The target was an NlpC/P60 domain endopeptidase from an uncultured Caudovirales phage. The site lay along an exposed strand of the target, with nearby loops and helices and the N-terminal segment around it.

Target sequence: MDAPLPQWAEQYVGIPYLTHGRDRAGADCWGLIEMIQAEQLGALWPKYEGADWFKGQKPMLIGRDAVLHAAKFNPVTMEEAKLGDGILIRMRGYPFHVGLVLAPGWMIHTLEGVGSCIEDYRSMLWRDRLTGFYRYDA

Starting minibinder, 73 residues: MLKPNKDGEVILTVKFRKKGTNTIIRSHGLVPYDEKYQKTSEKAIEEKIEELKKELGPEFEPLSYTITDDFLL

Folding the sequences together gives this model.
């Protein structure tokens, strides 16, 4: 593998999954990305308050709203993806789950029951679940 | 008891460490599952780990693995 993972990435592995969490004691999928963006990449991604999105909305609309209604998220291709880009991932038949690109082929994300982990988004487990890559334009 | 896919396979998840760091990554592969004996042979596991290691490169060394049938993460 030739793509370098950032040295700082190791500190974000193993954070427990916590709904609405946004710190090292626990984080959900958006909270993990928000924390890393602010701490390491100098970017203030829009705050996501999942409870408000989930009220009366279908899971697909919640994921789409997080990316599409934040008017500053621009789609990029998998080939263009780089450190700091977001990944929208389909789980259980809807496109709601997000990861953060750490390097070409690598993402960090969090899973209930697993916590935060670095994974190969081109692997058999993930490659057919990716619905888009997005770059934030502050 | 695991339930393999239509090809008789289950998911092997392997944790690797980047040498000289505490960076842990996960990589995934499919291994055959013998429903009669409820196991995957050690040879199949070792071969898949070596395959994954070759894809990742020499700076990654395996730490541990798990076997699951959770194809719907």
């Amino acid at each position: 593998m030739d793509a370098p993972l950032p040295q700082w990435a190791e500190q974000y592995v193993g954070i427990p999954y916590l709904t609405h969490g946004r710190d090292r004691a626990g984080a959900d999928c958006w909270g993990l990305i928000e924390m890393i963006q602010a701490e390491q990449l100098g970017a203030l991604w829009p705050k996501y308050e999942g409870a408000d999105w989930f009220k009366g909305q279908k899971p697909m609309l919640i994921g789409r709203d997080a990316v599409l209604h934040a008017a500053k998220f621009n789609p990029v291709t998998m080939e263009e993806a780089k450190l700091g880009d977001g990944i929208l991932i389909r789980m259980r038949g809807y496109p709601f789950h997000v990861g953060l690109v750490l390097a070409p082929g690598w993402m960090i994300h969090t899973l209930e029951g697993v916590g935060s982990c670095i994974e190969d988004y081109r692997s058999m487990l993930w490659r057919d679940r990716l619905t888009g890559f997005y770059r934030y334009d502050a | 008891m695991l339930k393999p896919n239509k090809d008789g396979e289950v998911i092997l998840t392997v944790k690797f460490r980047k040498k000289g760091t505490n960076t842990i990554i996960r990589s995934h592969g499919l291994v055959p599952y013998d429903e009669k004996y409820q196991k995957t042979s050690e040879k199949a596991i070792e071969e898949k780990i070596e395959e994954l290691k070759k894809e990742l490169g020499p700076e990654f060394e395996p730490l541990s693995y798990t076997i699951t049938d959770d194809f719907l993460l």

All structures and binding effects here were predicted by computation, and none was measured experimentally. Each variant was made from, and compared with, the best design up to that point, called the working design.

## Variant 1: R26L

R26L was predicted to weaken binding greatly. Arg26, on the binder's second strand, had lain against target Cys117 and Glu119, formed a salt bridge with Glu119 and paired its backbone with target Ile118. The leucine variant could not be placed reliably, possibly because leucine offered the glutamate no polar partner.

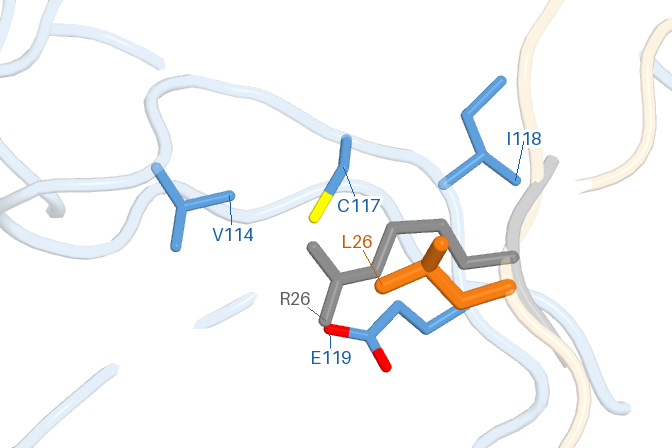
R26L beside target Cys117, Ile118 and Glu119, with the old side chain gray, the new one orange and target residues blue. Each close-up shows one of several predicted models, with close polar atoms joined by dashes; the text goes by what most predictions agree on, which may be fewer bonds.

## Variant 2: L30Y

Predicted binding held steady with L30Y, which was not kept. Both side chains rested against target Met124 from the second strand, suggesting room for either. Elsewhere, binder Phe71 lost its backbone hydrogen bond to target Arg129.

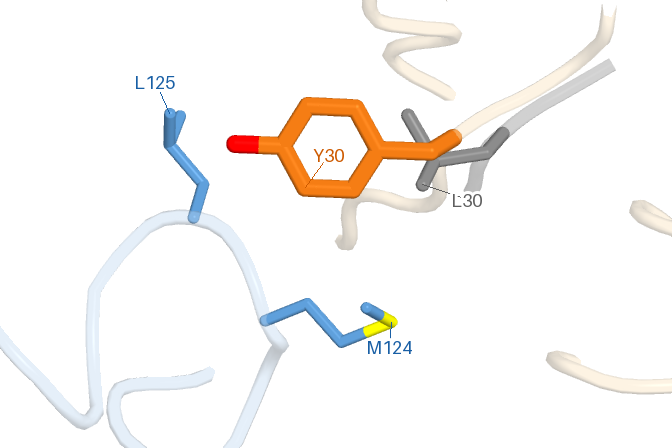
L30Y near target Met124 and Leu125.

## Variant 3: D70S

D70S made no appreciable difference to predicted binding, so Asp70 stayed. In the binder's C-terminal loop, aspartate and serine each only grazed target Leu125, which probably left little to gain or lose.

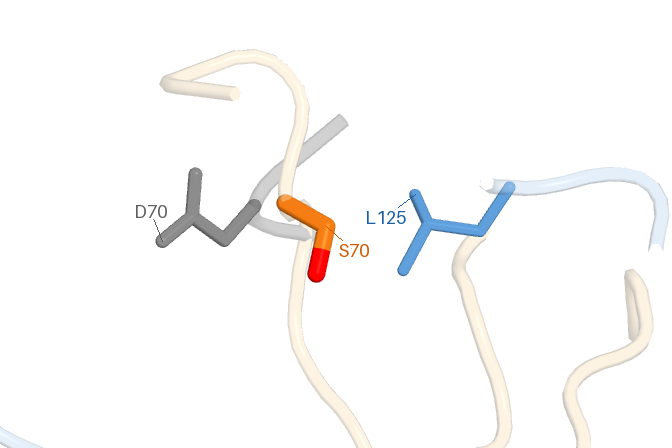
D70S beside target Leu125.

## Variant 4: T23Y+L56I

Together, T23Y+L56I were predicted to weaken binding and were dropped. On the second strand, Thr23 had hydrogen-bonded to target Glu10. Tyrosine spread across target Leu5, Pro6, Gln7, Ala9, Glu10 and Ile118 and hydrogen-bonded to the Pro6 backbone. In the binder's helix, Ile56 kept leucine's contact with target Trp106.

However, binder Asn22 lost its backbone hydrogen bond to target Glu10, and binder Glu55 came near the similarly charged target Asp120. Broader contact did not help overall, and neither change could be blamed alone.

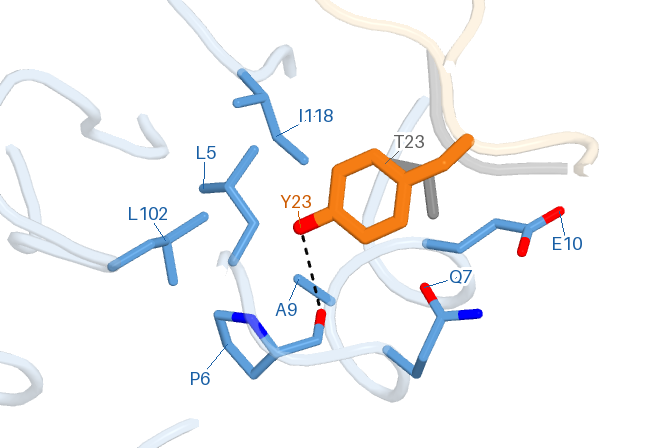
T23Y among target Leu5, Pro6, Gln7, Ala9, Glu10 and Ile118.

## Variant 5: L72D

L72D was predicted to strengthen binding and entered the working design. Leu72, in the C-terminal loop, had only brushed target Arg92 and Arg129. Aspartate formed a salt bridge with Arg92, and binder Leu73 gained a hydrogen bond between its backbone and that arginine's. A polar residue seemed to suit these charged surroundings better than leucine.

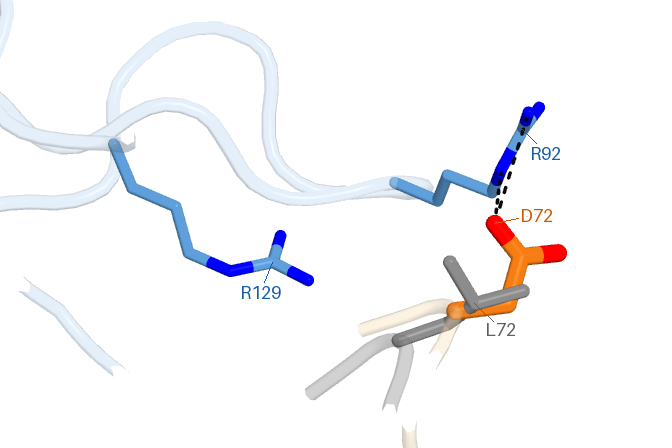
L72D with target Arg92 and Arg129.

## Variant 6: H28K

With H28K, binding was predicted to weaken sharply. His28, on the second strand, had hydrogen-bonded to target Glu119 while leaning on target Leu125. Lysine gave no dependable bound arrangement, suggesting that a flexible positive side chain could not replace a compact ring that did both jobs.

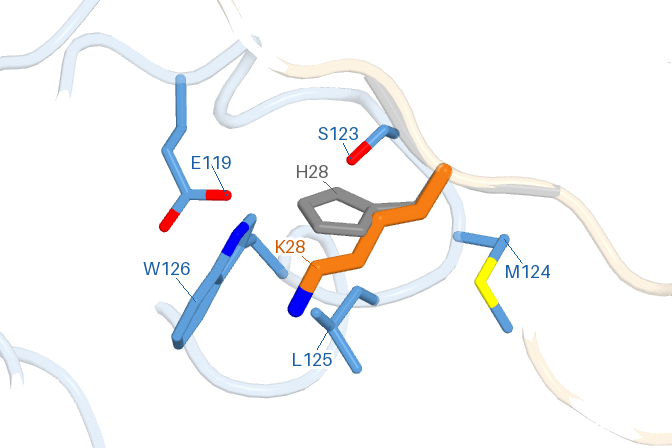
H28K overlaid on the earlier design's pose, near target Glu119, Leu125 and Trp126.

## Variant 7: H28L+L73Y

The pair H28L+L73Y was predicted to weaken binding severely. Leucine could not supply His28's hydrogen bond to target Glu119. Tyrosine enlarged the binder's last residue, which had touched target Leu125 and made backbone hydrogen bonds to target Arg92 and Arg129. No trustworthy complex emerged, and the two effects could not be separated.

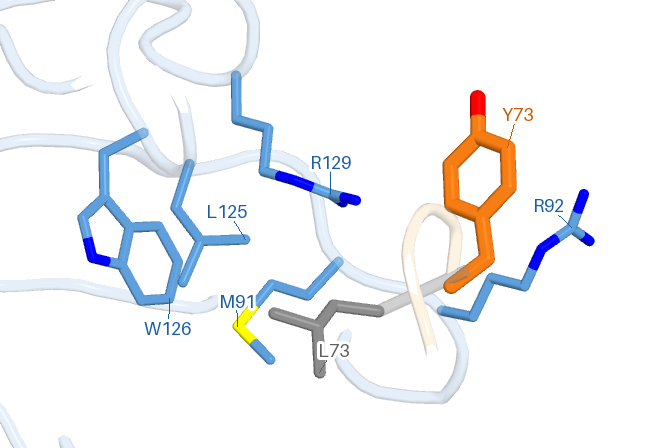
L73Y overlaid on the earlier design's pose, near target Arg92, Leu125, Trp126 and Arg129.

## Variant 8: T23K

T23K was predicted to weaken binding by a wide margin. Threonine had hydrogen-bonded to target Glu10, and lysine might have been expected to pair with that acid, yet the binder found no convincing position. The contacts did not explain why.

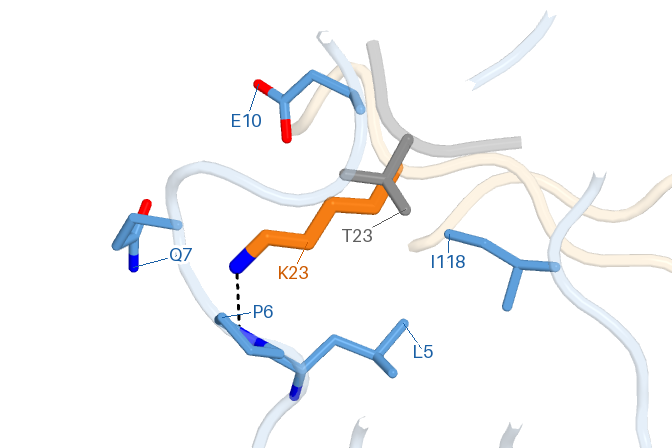
T23K near target Leu5, Glu10 and Ile118.

## Variant 9: D72N

D72N left predicted binding about the same, and Asp72 was retained. Asparagine gave up the salt bridge and only skimmed target Arg92 and Arg129. The benefit of L72D may therefore have come more from replacing leucine with a small polar residue than from the charge itself.

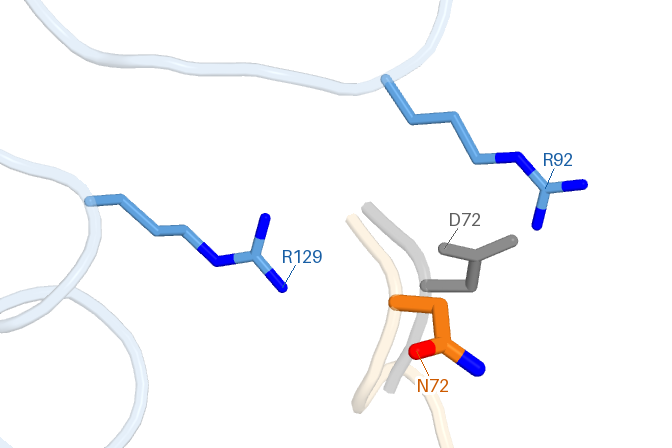
D72N beside target Arg92 and Arg129.

## Variant 10: I24P

I24P was predicted to be roughly neutral and was not adopted. On the second strand, Ile24 had made marginal contact with target Val13 and Ile118, whereas proline sat against Val13. Binder Asn22 and Thr23 both lost their hydrogen bonds to target Glu10. Either those bonds mattered little or the new packing offset them.

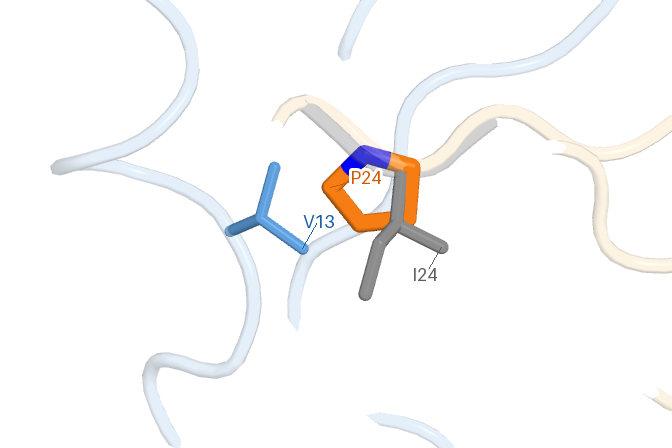
I24P next to target Val13.

## Variant 11: I11D+N22Y

Binding was predicted to weaken drastically with I11D+N22Y. Ile11, on the first strand, had scarcely reached target Leu125, and the binder's loop residue Asn22 had bonded to target Glu10 through its backbone. The variant had no reliable placement. Aspartate, a poor strand former, may have disturbed the binder's fold, but neither change was tested alone.

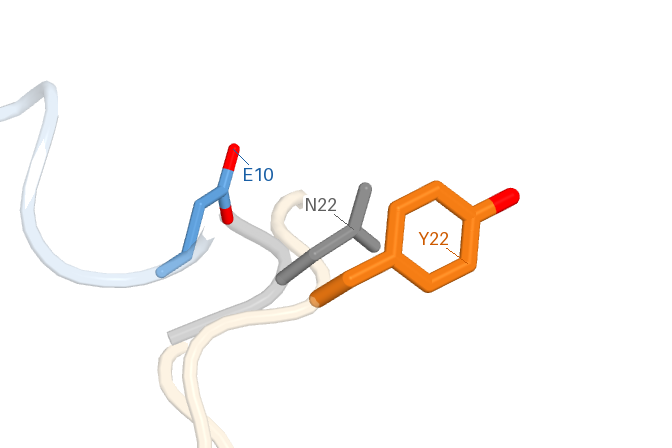
N22Y next to target Glu10.

## Variant 12: R26Q

R26Q was predicted to weaken binding greatly. Glutamine preserved the contact with target Cys117 and the backbone pairing with Ile118. It lost the packing and salt bridge with target Glu119, along with a backbone bond that Arg26 by then made to target Asp120.

The binder's hydrogen bonds to target Glu10, and from Phe71 to target Arg129, also disappeared. Extra packing by binder His28 and Phe71 did not compensate. Taken with R26L, this suggested that arginine's charge and reach mattered.

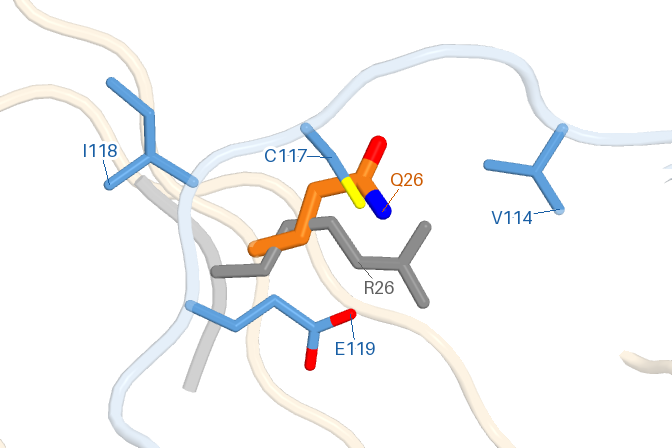
R26Q with target Val114, Cys117, Ile118 and Glu119.

## Variant 13: E59R

The change E59R was predicted to weaken binding. Glu59, in a binder loop, had hardly touched target Met1, while arginine lay against target Asp2 and formed a salt bridge with it. That apparent gain left the poorer result unexplained.

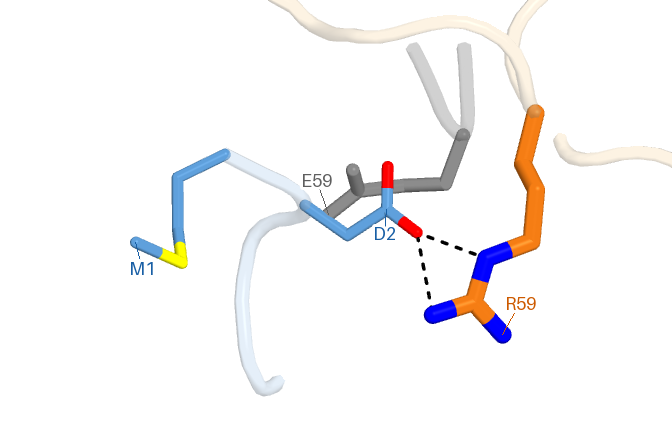
E59R near target Met1 and Asp2.

## Variant 14: G29A

Predicted binding was essentially unchanged by G29A, so glycine remained. Both residues made only glancing contact with target Met124, and the second strand seemed to tolerate the added methyl group.

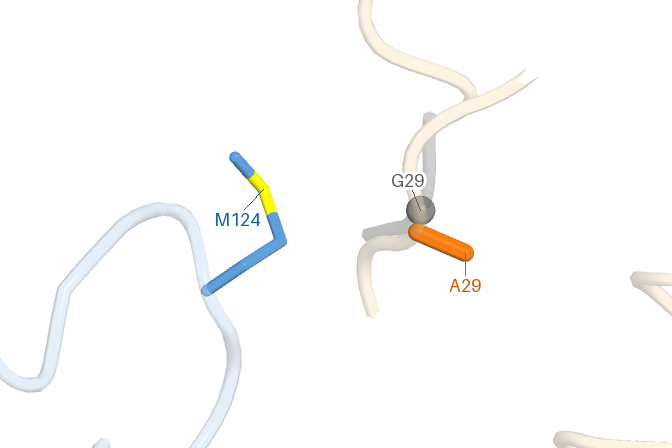
G29A beside target Met124.

## Variant 15: H28W+L73D

Combining H28W+L73D was predicted to weaken binding severely, and no credible complex resulted. Tryptophan may have been too large for His28's place between target Glu119 and Leu125. Aspartate put a charge where binder Leu73 had made nonpolar contact with that same leucine. Either change could have been responsible.

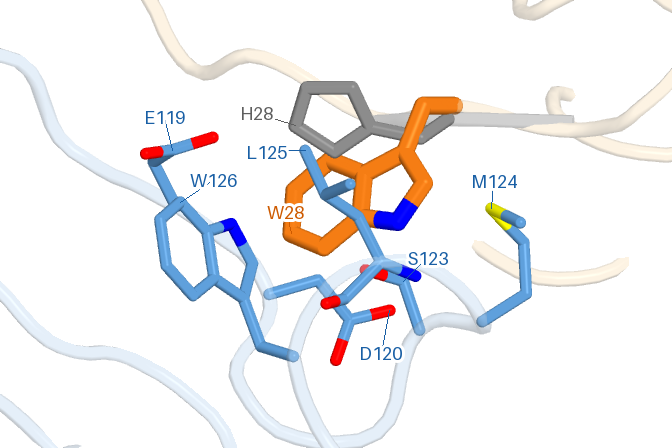
H28W overlaid on the earlier design's pose, near target Glu119, Met124, Leu125 and Trp126.

## Variant 16: H28Y+G29V

H28Y+G29V was predicted to weaken binding. Like histidine, tyrosine hydrogen-bonded to target Glu119 and touched Leu125, perhaps explaining why this variant suffered less than the others that replaced His28. Val29 lost glycine's faint contact with target Met124. Binder Asn22 settled against target Glu10, but Thr23 lost its hydrogen bond there, and binder Arg26 lost its backbone bond to target Asp120. The cost could not be assigned to one change.

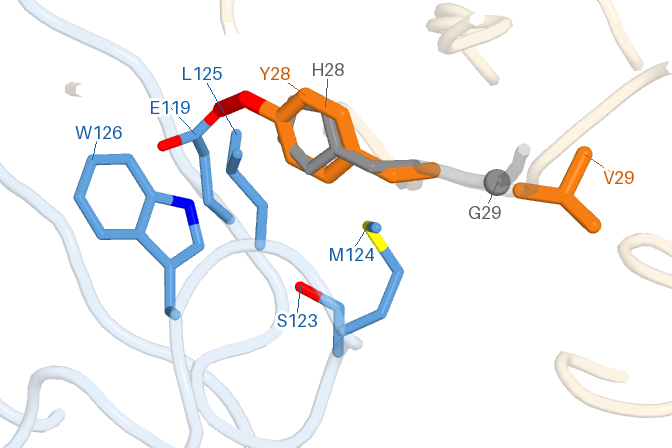
H28Y+G29V with target Glu119, Met124 and Leu125.

## Variant 17: I11T+D72L

For I11T+D72L, binding was predicted to weaken sharply, with no dependable placement on the target. Restoring Leu72 removed the salt bridge to target Arg92, while threonine made binder position 11, at the fringe of target Leu125, more polar. Earlier designs had docked with Leu72, so losing Ile11 probably contributed, though this was not isolated.

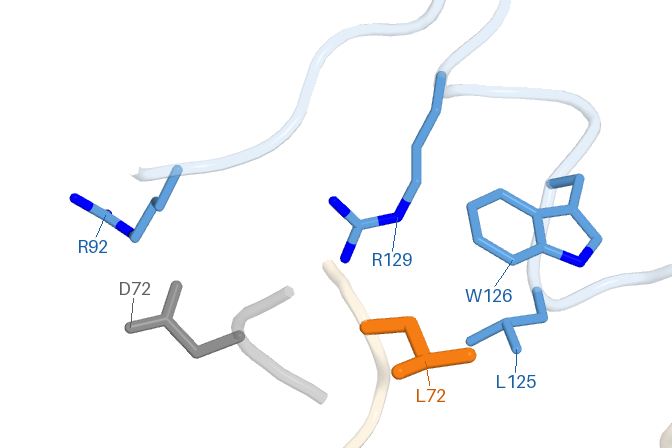
D72L overlaid on the earlier design's pose, near target Arg92 and Arg129.

## Variant 18: I24D+F60W

I24D+F60W was predicted to strengthen binding, and both changes joined the working design. Asp24, like isoleucine, only grazed target Val13 and Ile118. On the third strand, Phe60 had just brushed target Trp106, whereas the larger tryptophan lay against target Met1. Binder Arg26 lost its backbone bond to target Asp120. The new nonpolar contact was a plausible source of the gain, but the credit belonged to the pair.

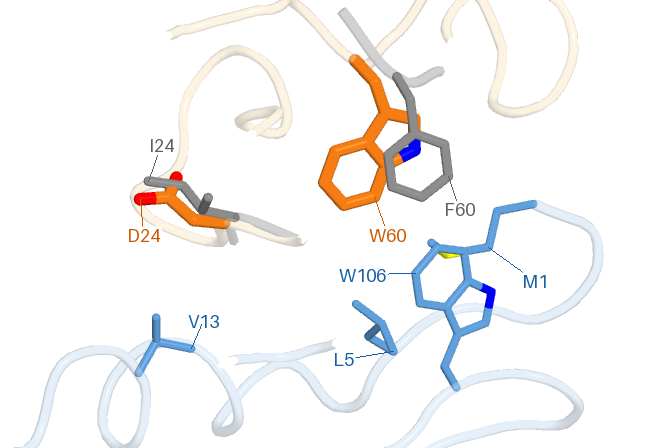
I24D+F60W among target Met1, Leu5, Val13 and Trp106.

## Variant 19: T23L

T23L was predicted to strengthen binding and was kept. Leucine traded threonine's hydrogen bond to target Glu10 for packing against target Leu5, Ala9 and Glu10. This patch seemed to prefer a medium-sized nonpolar side chain, consistent with the poor results for lysine and for the pair containing tyrosine.

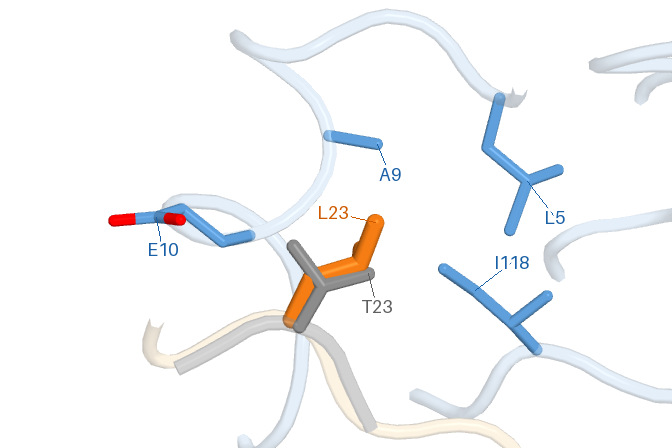
T23L with target Leu5, Ala9, Glu10 and Ile118.

## The resulting design

Variant 19 was the best overall. It carried T23L+I24D+F60W+L72D and was predicted to bind far more strongly than the start, with a confidently modelled interface.

Final sequence: MLKPNKDGEVILTVKFRKKGTNLDIRSHGLVPYDEKYQKTSEKAIEEKIEELKKELGPEWEPLSYTITDDFDL

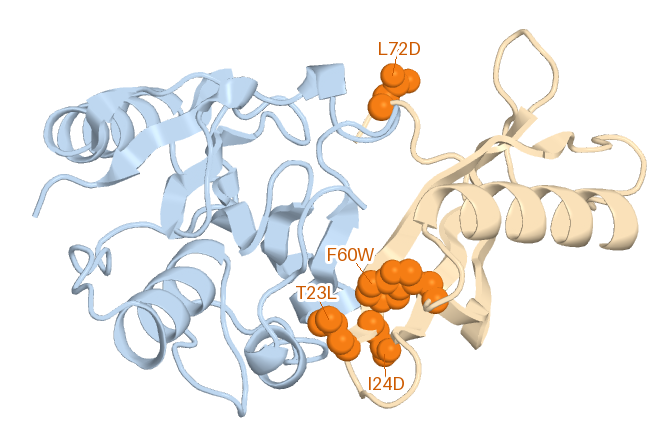
The whole final complex, with the target pale blue, the binder pale orange and side chains that differ from the start as orange spheres.

The predictions favored a binder strand paired with the backbone of target Ile118, presenting Arg26 and His28 to target Glu119. Around this polar center they favored nonpolar contacts: binder Leu23 on target Leu5 and Ala9, and binder Trp60, tested only alongside Asp24, on target Met1 and Leu5. Binder Ile25 and Leu56 covered target Trp106, and either leucine or tyrosine at binder position 30 suited target Met124. The binder's tail did best with a small polar residue at 72, whose salt bridge was not among the final contacts. Beside it, Leu73 rested on target Leu125 and Trp126, with its backbone bonded to target Arg92 and Arg129.

On the binder, the predictions argued against replacing Arg26 or His28, and against lysine at 23, arginine at 59 or leucine at 72. Replacing Ile11 or Leu73 also looked risky, although that evidence came only from paired changes.